# Minibinder mutations against the ATP synthase epsilon chain

The target is the ATP synthase epsilon chain from Peptostreptococcaceae, possibly a single domain of it; the binder is a 93-residue minibinder.

Target sequence: MATFNLQIVTPDKLFYNEEVDMLVVRTTEGDVGILKGHTDYVASLDIGIIKIKKDGVFKEATIAGGFIQVDKEKTTILTEAAEWPIEIDVERAKKAKELAESIINRKLSEREMDMAEVRLKKALNRIRTAQKD

Starting binder sequence: DKNKKKFRKFFRKLLDFIREVLESDIDNLEDITEKFKSVLGEFKKNEEDFDPGPEGPNQKERLKLAEEQFEKAVKKKKEKFEKKKKKKKKKKK

A model of the two together, with the target as the first chain:
Amino acid sequence: MATFNLQIVTPDKLFYNEEVDMLVVRTTEGDVGILKGHTDYVASLDIGIIKIKKDGVFKEATIAGGFIQVDKEKTTILTEAAEWPIEIDVERAKKAKELAESIINRKLSEREMDMAEVRLKKALNRIRTAQKD
Amino acid sequence: DKNKKKFRKFFRKLLDFIREVLESDIDNLEDITEKFKSVLGEFKKNEEDFDPGPEGPNQKERLKLAEEQFEKAVKKKKEKFEKKKKKKKKKKK
């Protein structure tokens, strides 16, 4: 299978740096599948799940938004956070969900509500991913 | 570990600016670029406070990647704006 280098970088670590068969990401413009030889491409990533195919096997990870840059030989994702499903602390994610919902229900400022909505999206994504079969 | 936390905050600010370039109005681009350069300049001023990582991209390499992605986001925003101007020009008779 033709491969390309996938590099996923967070503020804390190099989350991923391997040759892969395929990457599926959710961009703000839609879902995109990346294979070797993909044309140059840049986009903002939504909060969601990425799917990585390596040696014929798919793995999923959460992405807390970010940016993707694709060229012919290398794809680089910069993200605030990335987690494998087993790494997700579900109880902390549930508490983050409840806190964000409380802020939204108070209807404080537009800025605080916007920030809380982003935090809610992150929490829900992590909970759903961790609880997936 | 103070240096690791400081770098994390710095890196997150850079990612926020990259996202802001793609999502905000072209009129804000100059302001966003000045802010990005200012934050990057503060990092370079305090460079000795940041350690390279033992494996994978170190802090300098991660900053270089963020800078490159910022530049590409700016290019994409400008290209989208120029396409919009050309469409308006074709509609005028």

The structures and the effects on binding described here are all computed by a structure prediction model, so treat them as reasonable guesses, not measurements.

## 1. F7I and L15D

Both mutations are in the binder's helix 1, and the starting design is the running best. Phe7 only grazes the target's Pro11, while Leu15 rests on target Leu78 and Thr79. The first mutation trades an aromatic ring for a smaller aliphatic chain; the second puts a negative charge where a greasy side chain was.

The pair is predicted to weaken binding, and the running best stays as it was. The model no longer places the binder with confidence, so there are no new contacts to read. A charged Asp15 facing Leu78 is a likely contributor, but F7I came along with it and the two can't be separated here.

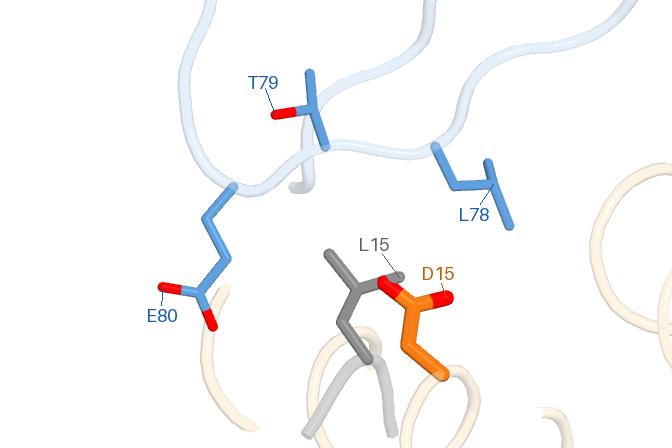
Close-up of L15D, with the old side chain in gray, the new one in orange and target residues Leu78, Thr79 and Glu80 in blue. The close-ups each come from a single predicted structure, whose polar contacts are dashed; a bond that most other predictions lack is treated as absent in the text.

## 2. R12Q and I18A

Again both positions are in helix 1. Arg12 lies against the target's Glu80 and forms a salt bridge with it. Ile18 covers part of target Phe67. Gln12 would give up the positive charge, and Ala18 most of the hydrophobic bulk.

The modelled interaction is essentially unchanged, so neither mutation is carried forward. Gln12 remains in contact with Glu80 without the salt bridge, and Ala18 still reaches Phe67. Keeping both contacts may be why the losses cost so little.

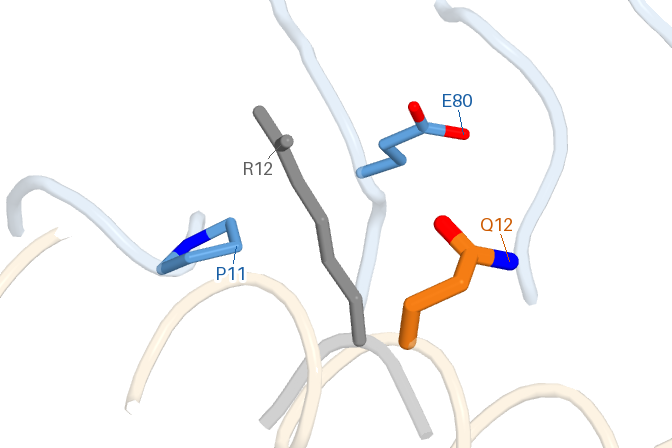
Close-up of R12Q beside target residues Pro11 and Glu80.

## 3. K4R and F11W

Lys4, near the start of helix 1, has a marginal contact with the target's Asp12. Phe11, further along the helix, sits on target Thr10, Pro11 and Leu78. K4R keeps the positive charge, while F11W swaps one aromatic side chain for a larger one that can also hydrogen-bond.

This variant is predicted to stabilize the complex, and both mutations join the running best. Trp11 keeps all of Phe11's contacts, adds Val9, and its side chain hydrogen-bonds to the backbone of Thr79. Arg4 has no steady contact with the target. The larger aromatic surface is the likelier source of the gain, though K4R was never tested alone.

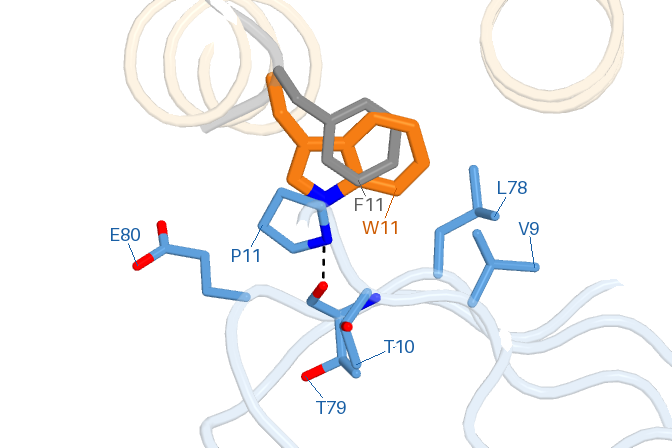
Close-up of F11W with target residues Val9, Thr10, Pro11, Leu78, Thr79 and Glu80.

## 4. E55K and R62E

Glu55 is in the loop before helix 3 and is marginally in contact with target Lys13 and Leu14. Arg62, in helix 3, touches target Val9 and Pro11, and its side chain hydrogen-bonds to the backbone of Pro11. Both mutations reverse the charge.

There is no real predicted change, and the running best stands. Lys55 has no steady contact. Glu62 still touches Val9 and Pro11 but loses the hydrogen bond, and nearby Pro57 of the binder shifts from target Leu14 to Asp12. The surviving contacts with Val9 and Pro11 perhaps matter more here than the sign of the charge.

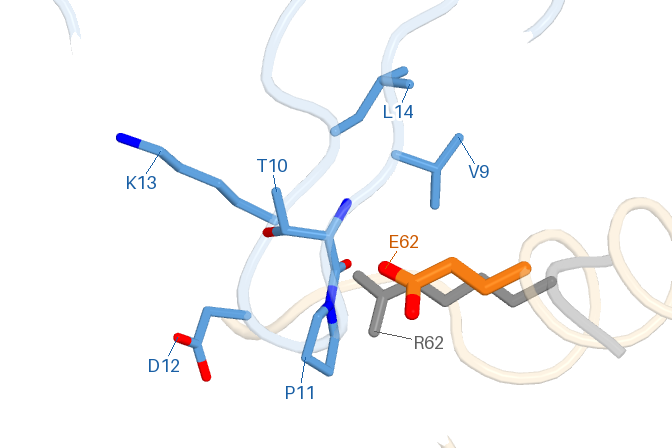
Close-up of R62E among target residues Val9, Thr10, Pro11, Asp12, Lys13 and Leu14.

## 5. L22P and Q69T

Leu22, in helix 1, covers target Phe67. The binder's Gln69, in helix 3, rests on target Leu78. Proline is usually a risky choice within a helix, and threonine is shorter than glutamine.

The modelled interaction gets stronger, and both mutations are kept. Pro22 holds on to Phe67. Thr69 now touches target Phe67, Gln69 and Leu78, and its own backbone hydrogen-bonds to target Gln69. Arg19 of the binder gains a hydrogen bond to Ser44, while Arg62 loses its bond to the backbone of Pro11. The compact Thr69 may fit more closely against this surface, but the pair shares the credit.

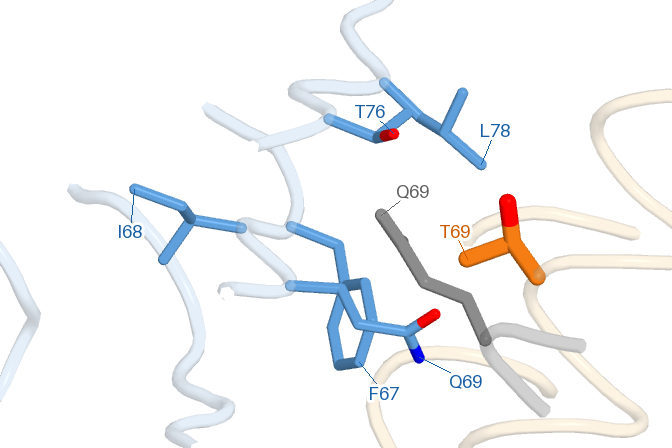
Close-up of Q69T with target residues Phe67, Ile68, Gln69, Thr76 and Leu78.

## 6. F7L and K76R

Phe7 now sits against target Pro11. Lys76, in helix 3, touches target Asp40, and its side chain hydrogen-bonds to the backbone of Val70. One mutation removes an aromatic ring, and the other keeps the positive charge on a bulkier group.

The variant is predicted to destabilize the complex severely, so the running best is unchanged. The binder has no confident placement, which leaves no contacts to interpret. Both changes look conservative, and the contacts don't explain so large a loss or say which mutation causes it.

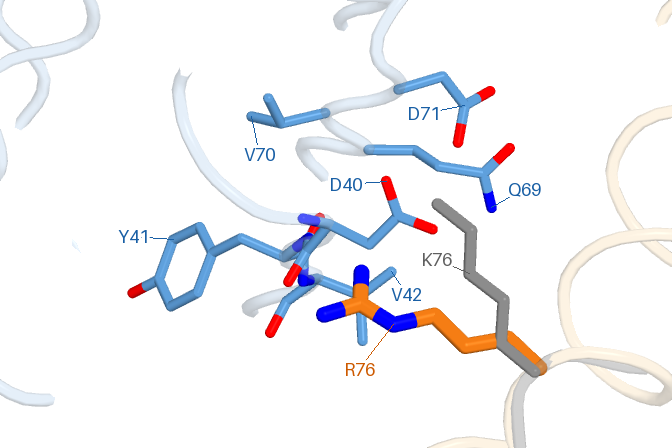
Close-up of K76R, laid onto the earlier design's pose, near target residues Asp40, Tyr41, Val42, Gln69, Val70 and Asp71.

## 7. L15K

This mutation is tested alone. Leu15 still rests on target Leu78 and Thr79, and lysine would bring a long, positively charged chain to the same place.

A large predicted loss follows, and Leu15 stays. Once more the model can't settle the binder on the target. The probable reason is the cost of placing a charge against Leu78. Since Asp15 also appeared in a losing variant, the sign of the charge doesn't seem to be the main issue.

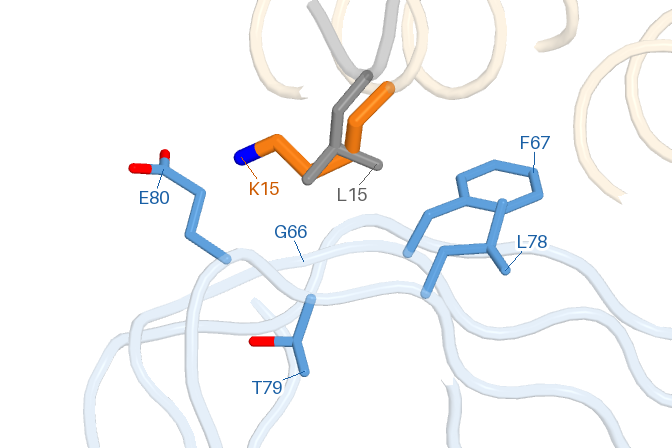
Close-up of L15K, laid onto the earlier design's pose, with target residues Gly66, Phe67, Leu78, Thr79 and Glu80.

## 8. L65I

Another single mutation, this time in helix 3. Leu65 makes only slight contact with target Gln7 and Val9. Isoleucine has the same atoms in a different branching pattern, so size and greasiness hardly change.

Binding is predicted to strengthen, and L65I is carried forward, with the gain clearly its own. Ile65 now sits properly against Val9. Elsewhere on the binder, Arg62 recovers its hydrogen bond to the backbone of Pro11 and Lys76 forms a salt bridge with Asp40, while Trp11 loses contact with Glu80 and Arg19 its bond to Ser44. The altered shape of the side chain probably suits Val9 better.

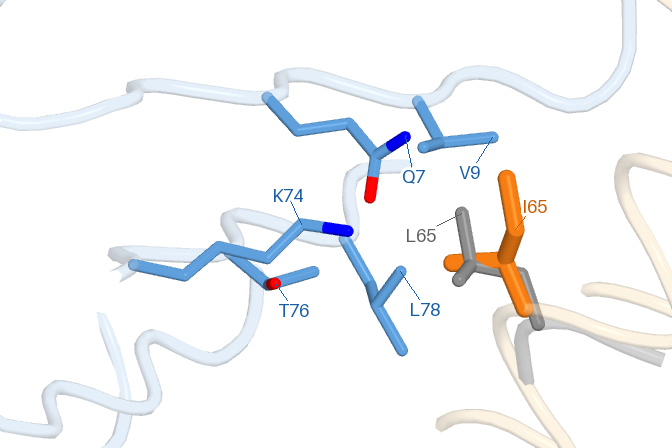
Close-up of L65I with target residues Gln7, Val9, Lys74, Thr76 and Leu78.

## 9. R12Q and R19A

R12Q returns, again removing the salt bridge with target Glu80. Its partner is new: Arg19, in helix 1, lies over target Gly66 and Phe67, and its side chain hydrogen-bonds to the backbone of Gly66. Alanine can do little of that.

The modelled interaction becomes far weaker, and both arginines remain. Gln12 hardly meets Glu80, and Ala19 has only faint contact with Ser44 and Phe67. Losing Arg19's reach and hydrogen bonding is a plausible cause, especially as R12Q was part of an even result earlier, but that was with another partner and an earlier design.

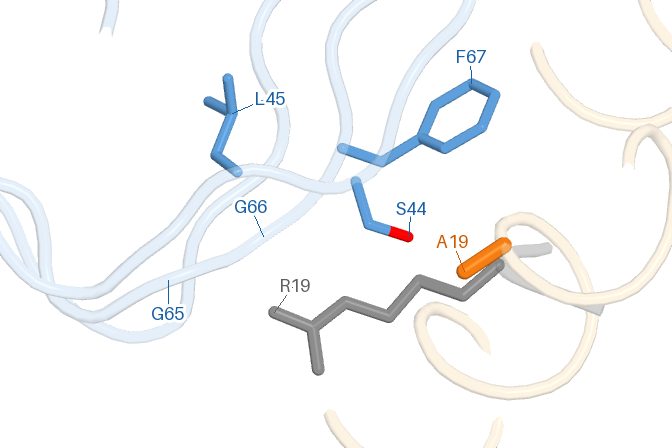
Close-up of R19A beside target residues Ser44, Leu45, Gly65, Gly66 and Phe67.

## 10. I18A and K76I

I18A also returns, trimming the side chain over target Phe67. In helix 3, Lys76 touches target Asp40 and forms a salt bridge with it. K76I gives up that charge pairing for a hydrophobic side chain.

The result is a predicted gain, and both mutations enter the running best. Ala18 keeps its contact with Phe67. Ile76 touches Asp40, Val42 and Gln69, with Val42 offering a nonpolar partner. The binder's Pro22 also reaches Ala43, Ala66 reaches Leu78 and Thr69 reaches Thr76, though Thr69's backbone bond to target Gln69 is lost. Greasy contact may be worth more than the salt bridge here, but I18A could share in the gain.

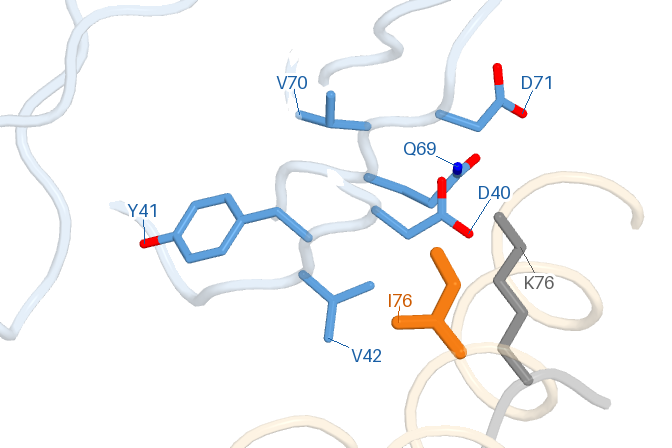
Close-up of K76I with target residues Asp40, Tyr41, Val42, Gln69, Val70 and Asp71.

## 11. R8K and A73G

Arg8, in helix 1, touches target Pro11 and forms a salt bridge with Asp12. Ala73, in helix 3, sits against target Val42 and Phe67. One mutation preserves charge; the other removes a small side chain altogether.

The complex is predicted to be about as stable as before, and neither mutation is adopted. Lys8 retains both of Arg8's contacts, as its matching charge would suggest. Gly73 is left with faint contacts, while Lys77 of the binder picks up Val42.

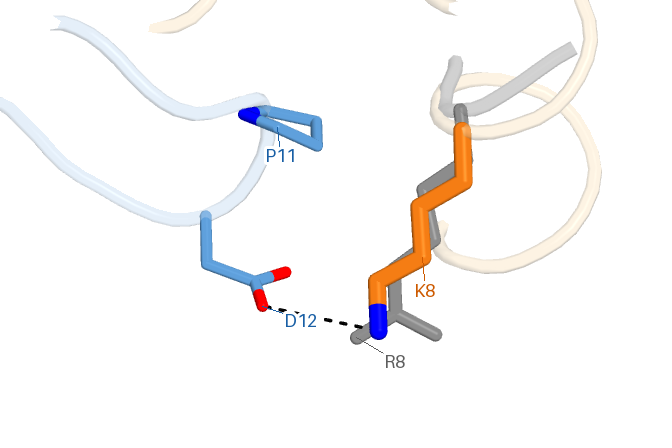
Close-up of R8K with target residues Pro11 and Asp12.

## 12. R8K and R19Q

R8K appears again, now beside a mutation at Arg19, whose side chain hydrogen-bonds to the backbone of target Leu45 and Gly66 while covering Gly66 and Phe67. Glutamine is uncharged but can still hydrogen-bond.

Predicted binding holds level, and the running best keeps both arginines. Lys8 again preserves the contact with Pro11 and the salt bridge with Asp12. Gln19's side chain keeps the bond to Gly66's backbone but not the one to Leu45, and contact with Phe67 goes. Its own backbone bonds to Ser44. The remaining polar contacts may make up for the lost charge.

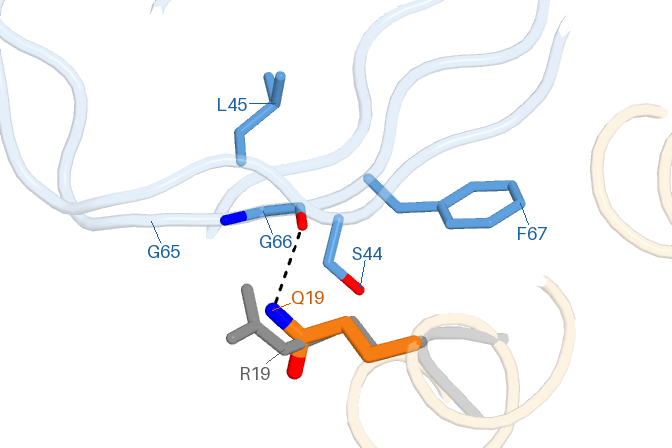
Close-up of R19Q among target residues Ser44, Leu45, Gly65, Gly66 and Phe67.

## 13. R19K and A66M

Here Arg19 becomes lysine, so the charge stays. Ala66, in helix 3, touches target Leu78, and methionine would extend a longer hydrophobic chain towards it.

The model sees no meaningful difference, and neither mutation is kept. Lys19 still covers Gly66 and Phe67, but its side chain makes neither of Arg19's backbone hydrogen bonds; its own backbone bonds to Ser44 instead. Met66 touches Leu78 just as Ala66 did, so the extra length brings no new target contact.

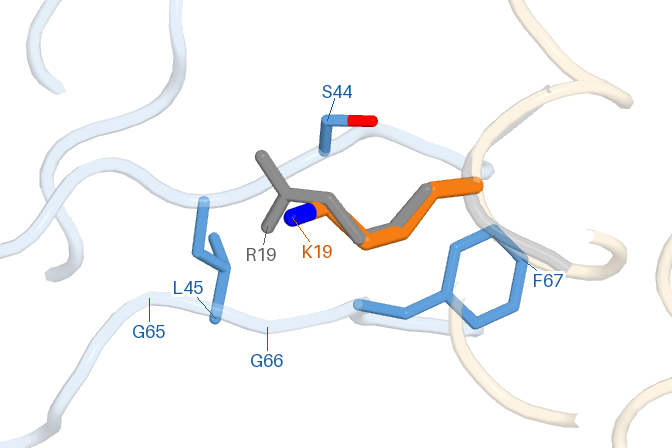
Close-up of R19K with target residues Ser44, Leu45, Gly65, Gly66 and Phe67.

## 14. R19Q and N58G

R19Q is now paired with a loop mutation. Arg19 has the same contacts as before, and Asn58 has no steady contact with the target.

Predicted stability is again flat, and the running best doesn't change. Gln19 repeats its earlier pattern, bonding to Gly66 through its side chain and to Ser44 through its backbone. Gly58 touches nothing either, which fits a position away from the interface. The binder's Ile76 loses its contact with target Gln69.

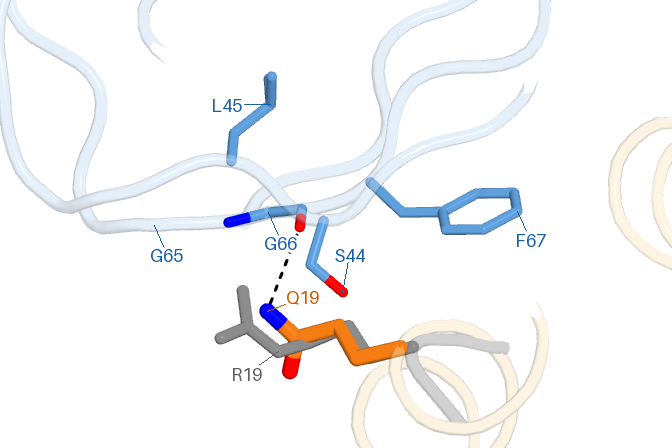
Close-up of R19Q, from the variant that also has N58G, with target residues Ser44, Leu45, Gly65, Gly66 and Phe67.

## 15. W11M and K72E

Trp11 covers target Val9, Thr10, Pro11 and Leu78, and its side chain bonds to the backbone of Thr79. Lys72, in helix 3, touches target Gln69 and forms a salt bridge with Asp71. Methionine is hydrophobic but not aromatic; glutamate reverses the charge.

This variant is predicted to weaken binding, so Trp11 and Lys72 stay. Met11 keeps only Pro11. Glu72 still touches Gln69 but now lies near Asp40 and Asp71, both also negative. Lost aromatic surface and charge repulsion could each contribute, and the pair doesn't show how much.

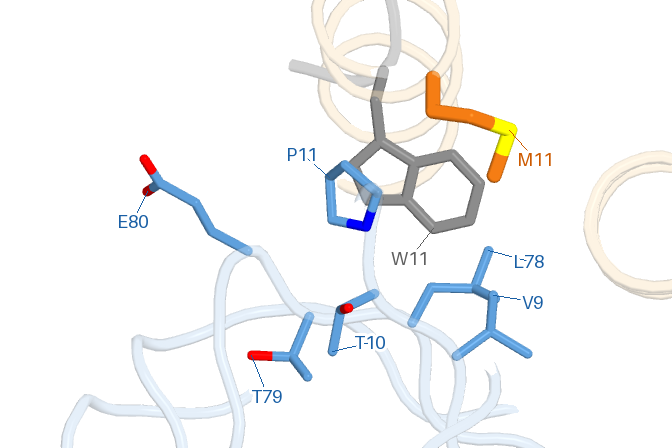
Close-up of W11M with target residues Val9, Thr10, Pro11, Leu78, Thr79 and Glu80.

## 16. R19Q

Now the glutamine mutation stands alone, replacing the Arg19 that covers Gly66 and Phe67 and bonds to the backbone of Leu45 and Gly66.

On its own it is predicted to be neutral, and Arg19 remains. The contacts match the earlier glutamine variants: Gly66 is kept, Leu45 and Phe67 are lost, and the backbone bond to Ser44 appears. A polar side chain that still hydrogen-bonds seems to be enough here.

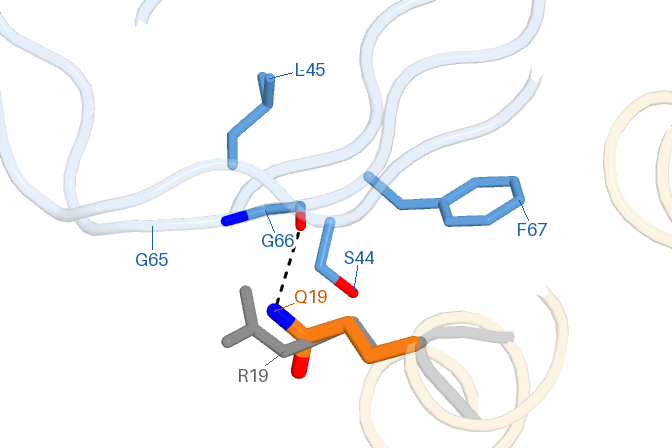
Close-up of the single mutation R19Q with target residues Ser44, Leu45, Gly65, Gly66 and Phe67.

## 17. R4H and L15P

Arg4, carried since K4R, has a marginal contact with target Asp12. Leu15 now touches target Gly66, Leu78 and Thr79. Histidine can hydrogen-bond, while proline is smaller than leucine and tends to disturb helices.

There is a large predicted loss, and the running best stands. His4 does gain a hydrogen bond to Asp12, but Pro15 has only slight contact with Phe67 and Leu78. Arg19 also loses its contact and hydrogen bond with Gly66, and Pro22 its contact with Val42. A disturbed helix 1 would fit these losses, though R4H isn't separately cleared.

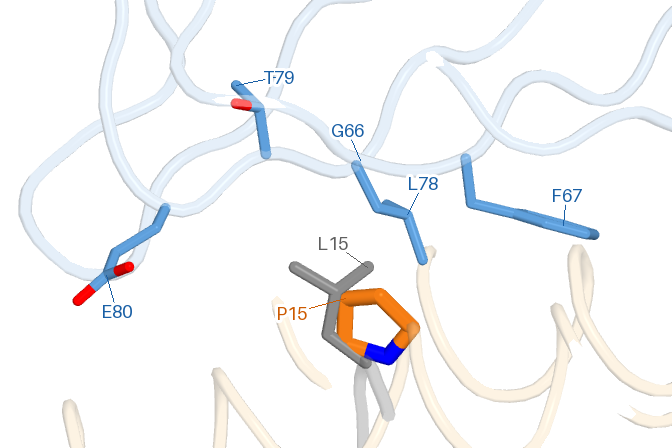
Close-up of L15P with target residues Gly66, Phe67, Leu78, Thr79 and Glu80.

## 18. P22I and K72F

Pro22 touches target Val42, Ala43 and Phe67. Lys72 again brings its contact with Gln69 and its salt bridge with Asp71. Both replacements are larger or greasier.

The pair is predicted to destabilize the complex, and neither mutation is adopted. Ile22 loses Val42. Phe72 touches Asp40, Val42 and Gln69, but the salt bridge is gone, and Arg19 loses its contact and hydrogen bond with Gly66. An uncharged ring beside acidic Asp40 and Asp71 is a plausible drawback, though the blame can't be divided.

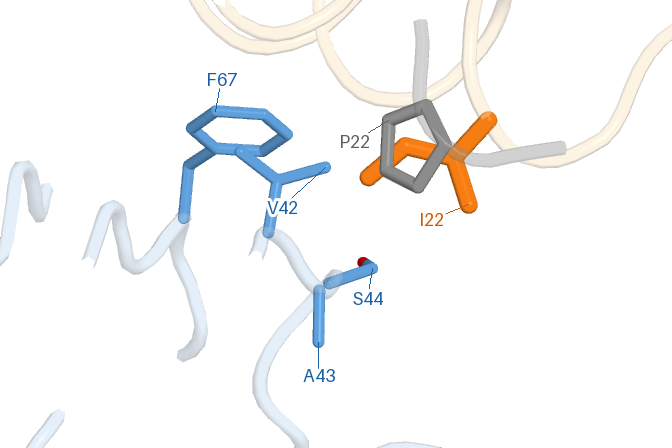
Close-up of P22I with target residues Val42, Ala43, Ser44 and Phe67.

## 19. L15V and E79D

Leu15 has the same three target contacts, and valine is a slightly shorter hydrophobic replacement. Glu79, in helix 3, lies near target Asp40, negative beside negative. Aspartate keeps the charge on a shorter chain.

The prediction barely distinguishes this variant from the running best, which stays. Val15 keeps Gly66 and Leu78 but loses Thr79. Asp79 has no steady contact, so the like-charge approach to Asp40 disappears. Val15's remaining hydrophobic contact probably limits the cost.

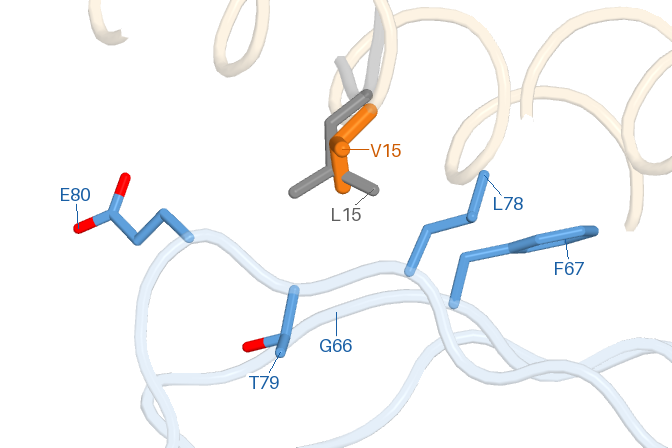
Close-up of L15V with target residues Gly66, Phe67, Leu78, Thr79 and Glu80.

## The best design and what this target wants

The overall best is the design from variant 10, carrying K4R, F11W, L22P, Q69T, L65I, I18A and K76I. It is predicted to bind far more strongly than the start, with a confidently modelled interface.

Final binder sequence: DKNRKKFRKFWRKLLDFAREVPESDIDNLEDITEKFKSVLGEFKKNEEDFDPGPEGPNQKERLKIAEETFEKAVKIKKEKFEKKKKKKKKKKK

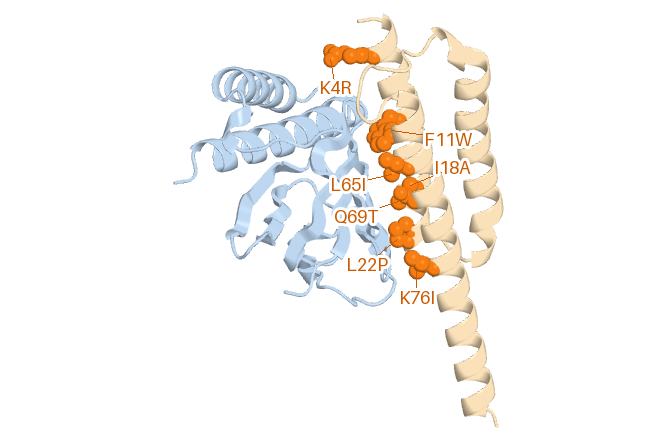
The whole final complex, with the target in pale blue, the binder in pale orange, and the side chains that differ from the start as orange spheres.

The predictions favor a hydrophobic core with polar and charged contacts around it. Position 15 needs an aliphatic side chain against Leu78: leucine is best supported and valine looks tolerable, while lysine fails alone and aspartate and proline appear only in losing pairs. Position 11 favors a large aromatic, with tryptophan covering Val9 to Pro11 and Leu78. Position 65 favors isoleucine against Val9, the clearest single gain. Isoleucine at 76, near Val42, and threonine at 69 both arrived in winning pairs, as did Ala18 and Pro22, so their separate shares are unknown. Phe7 is worth keeping, since both aliphatic replacements were in losing pairs.

Around that core, position 19 should keep a side chain that can reach Gly66. Arginine, lysine and glutamine all serve, but alanine was in a badly losing pair. A positive charge at 8 suits Asp12, and lysine at 72 suits Asp71; glutamate and phenylalanine at 72 both came with losses. The charges at 12 and 62 look less critical, because losing them was tolerated in at least one pair. Above all, avoid putting a charge against Leu78, shrinking Trp11, or adding negative charge near Asp40 and Asp71.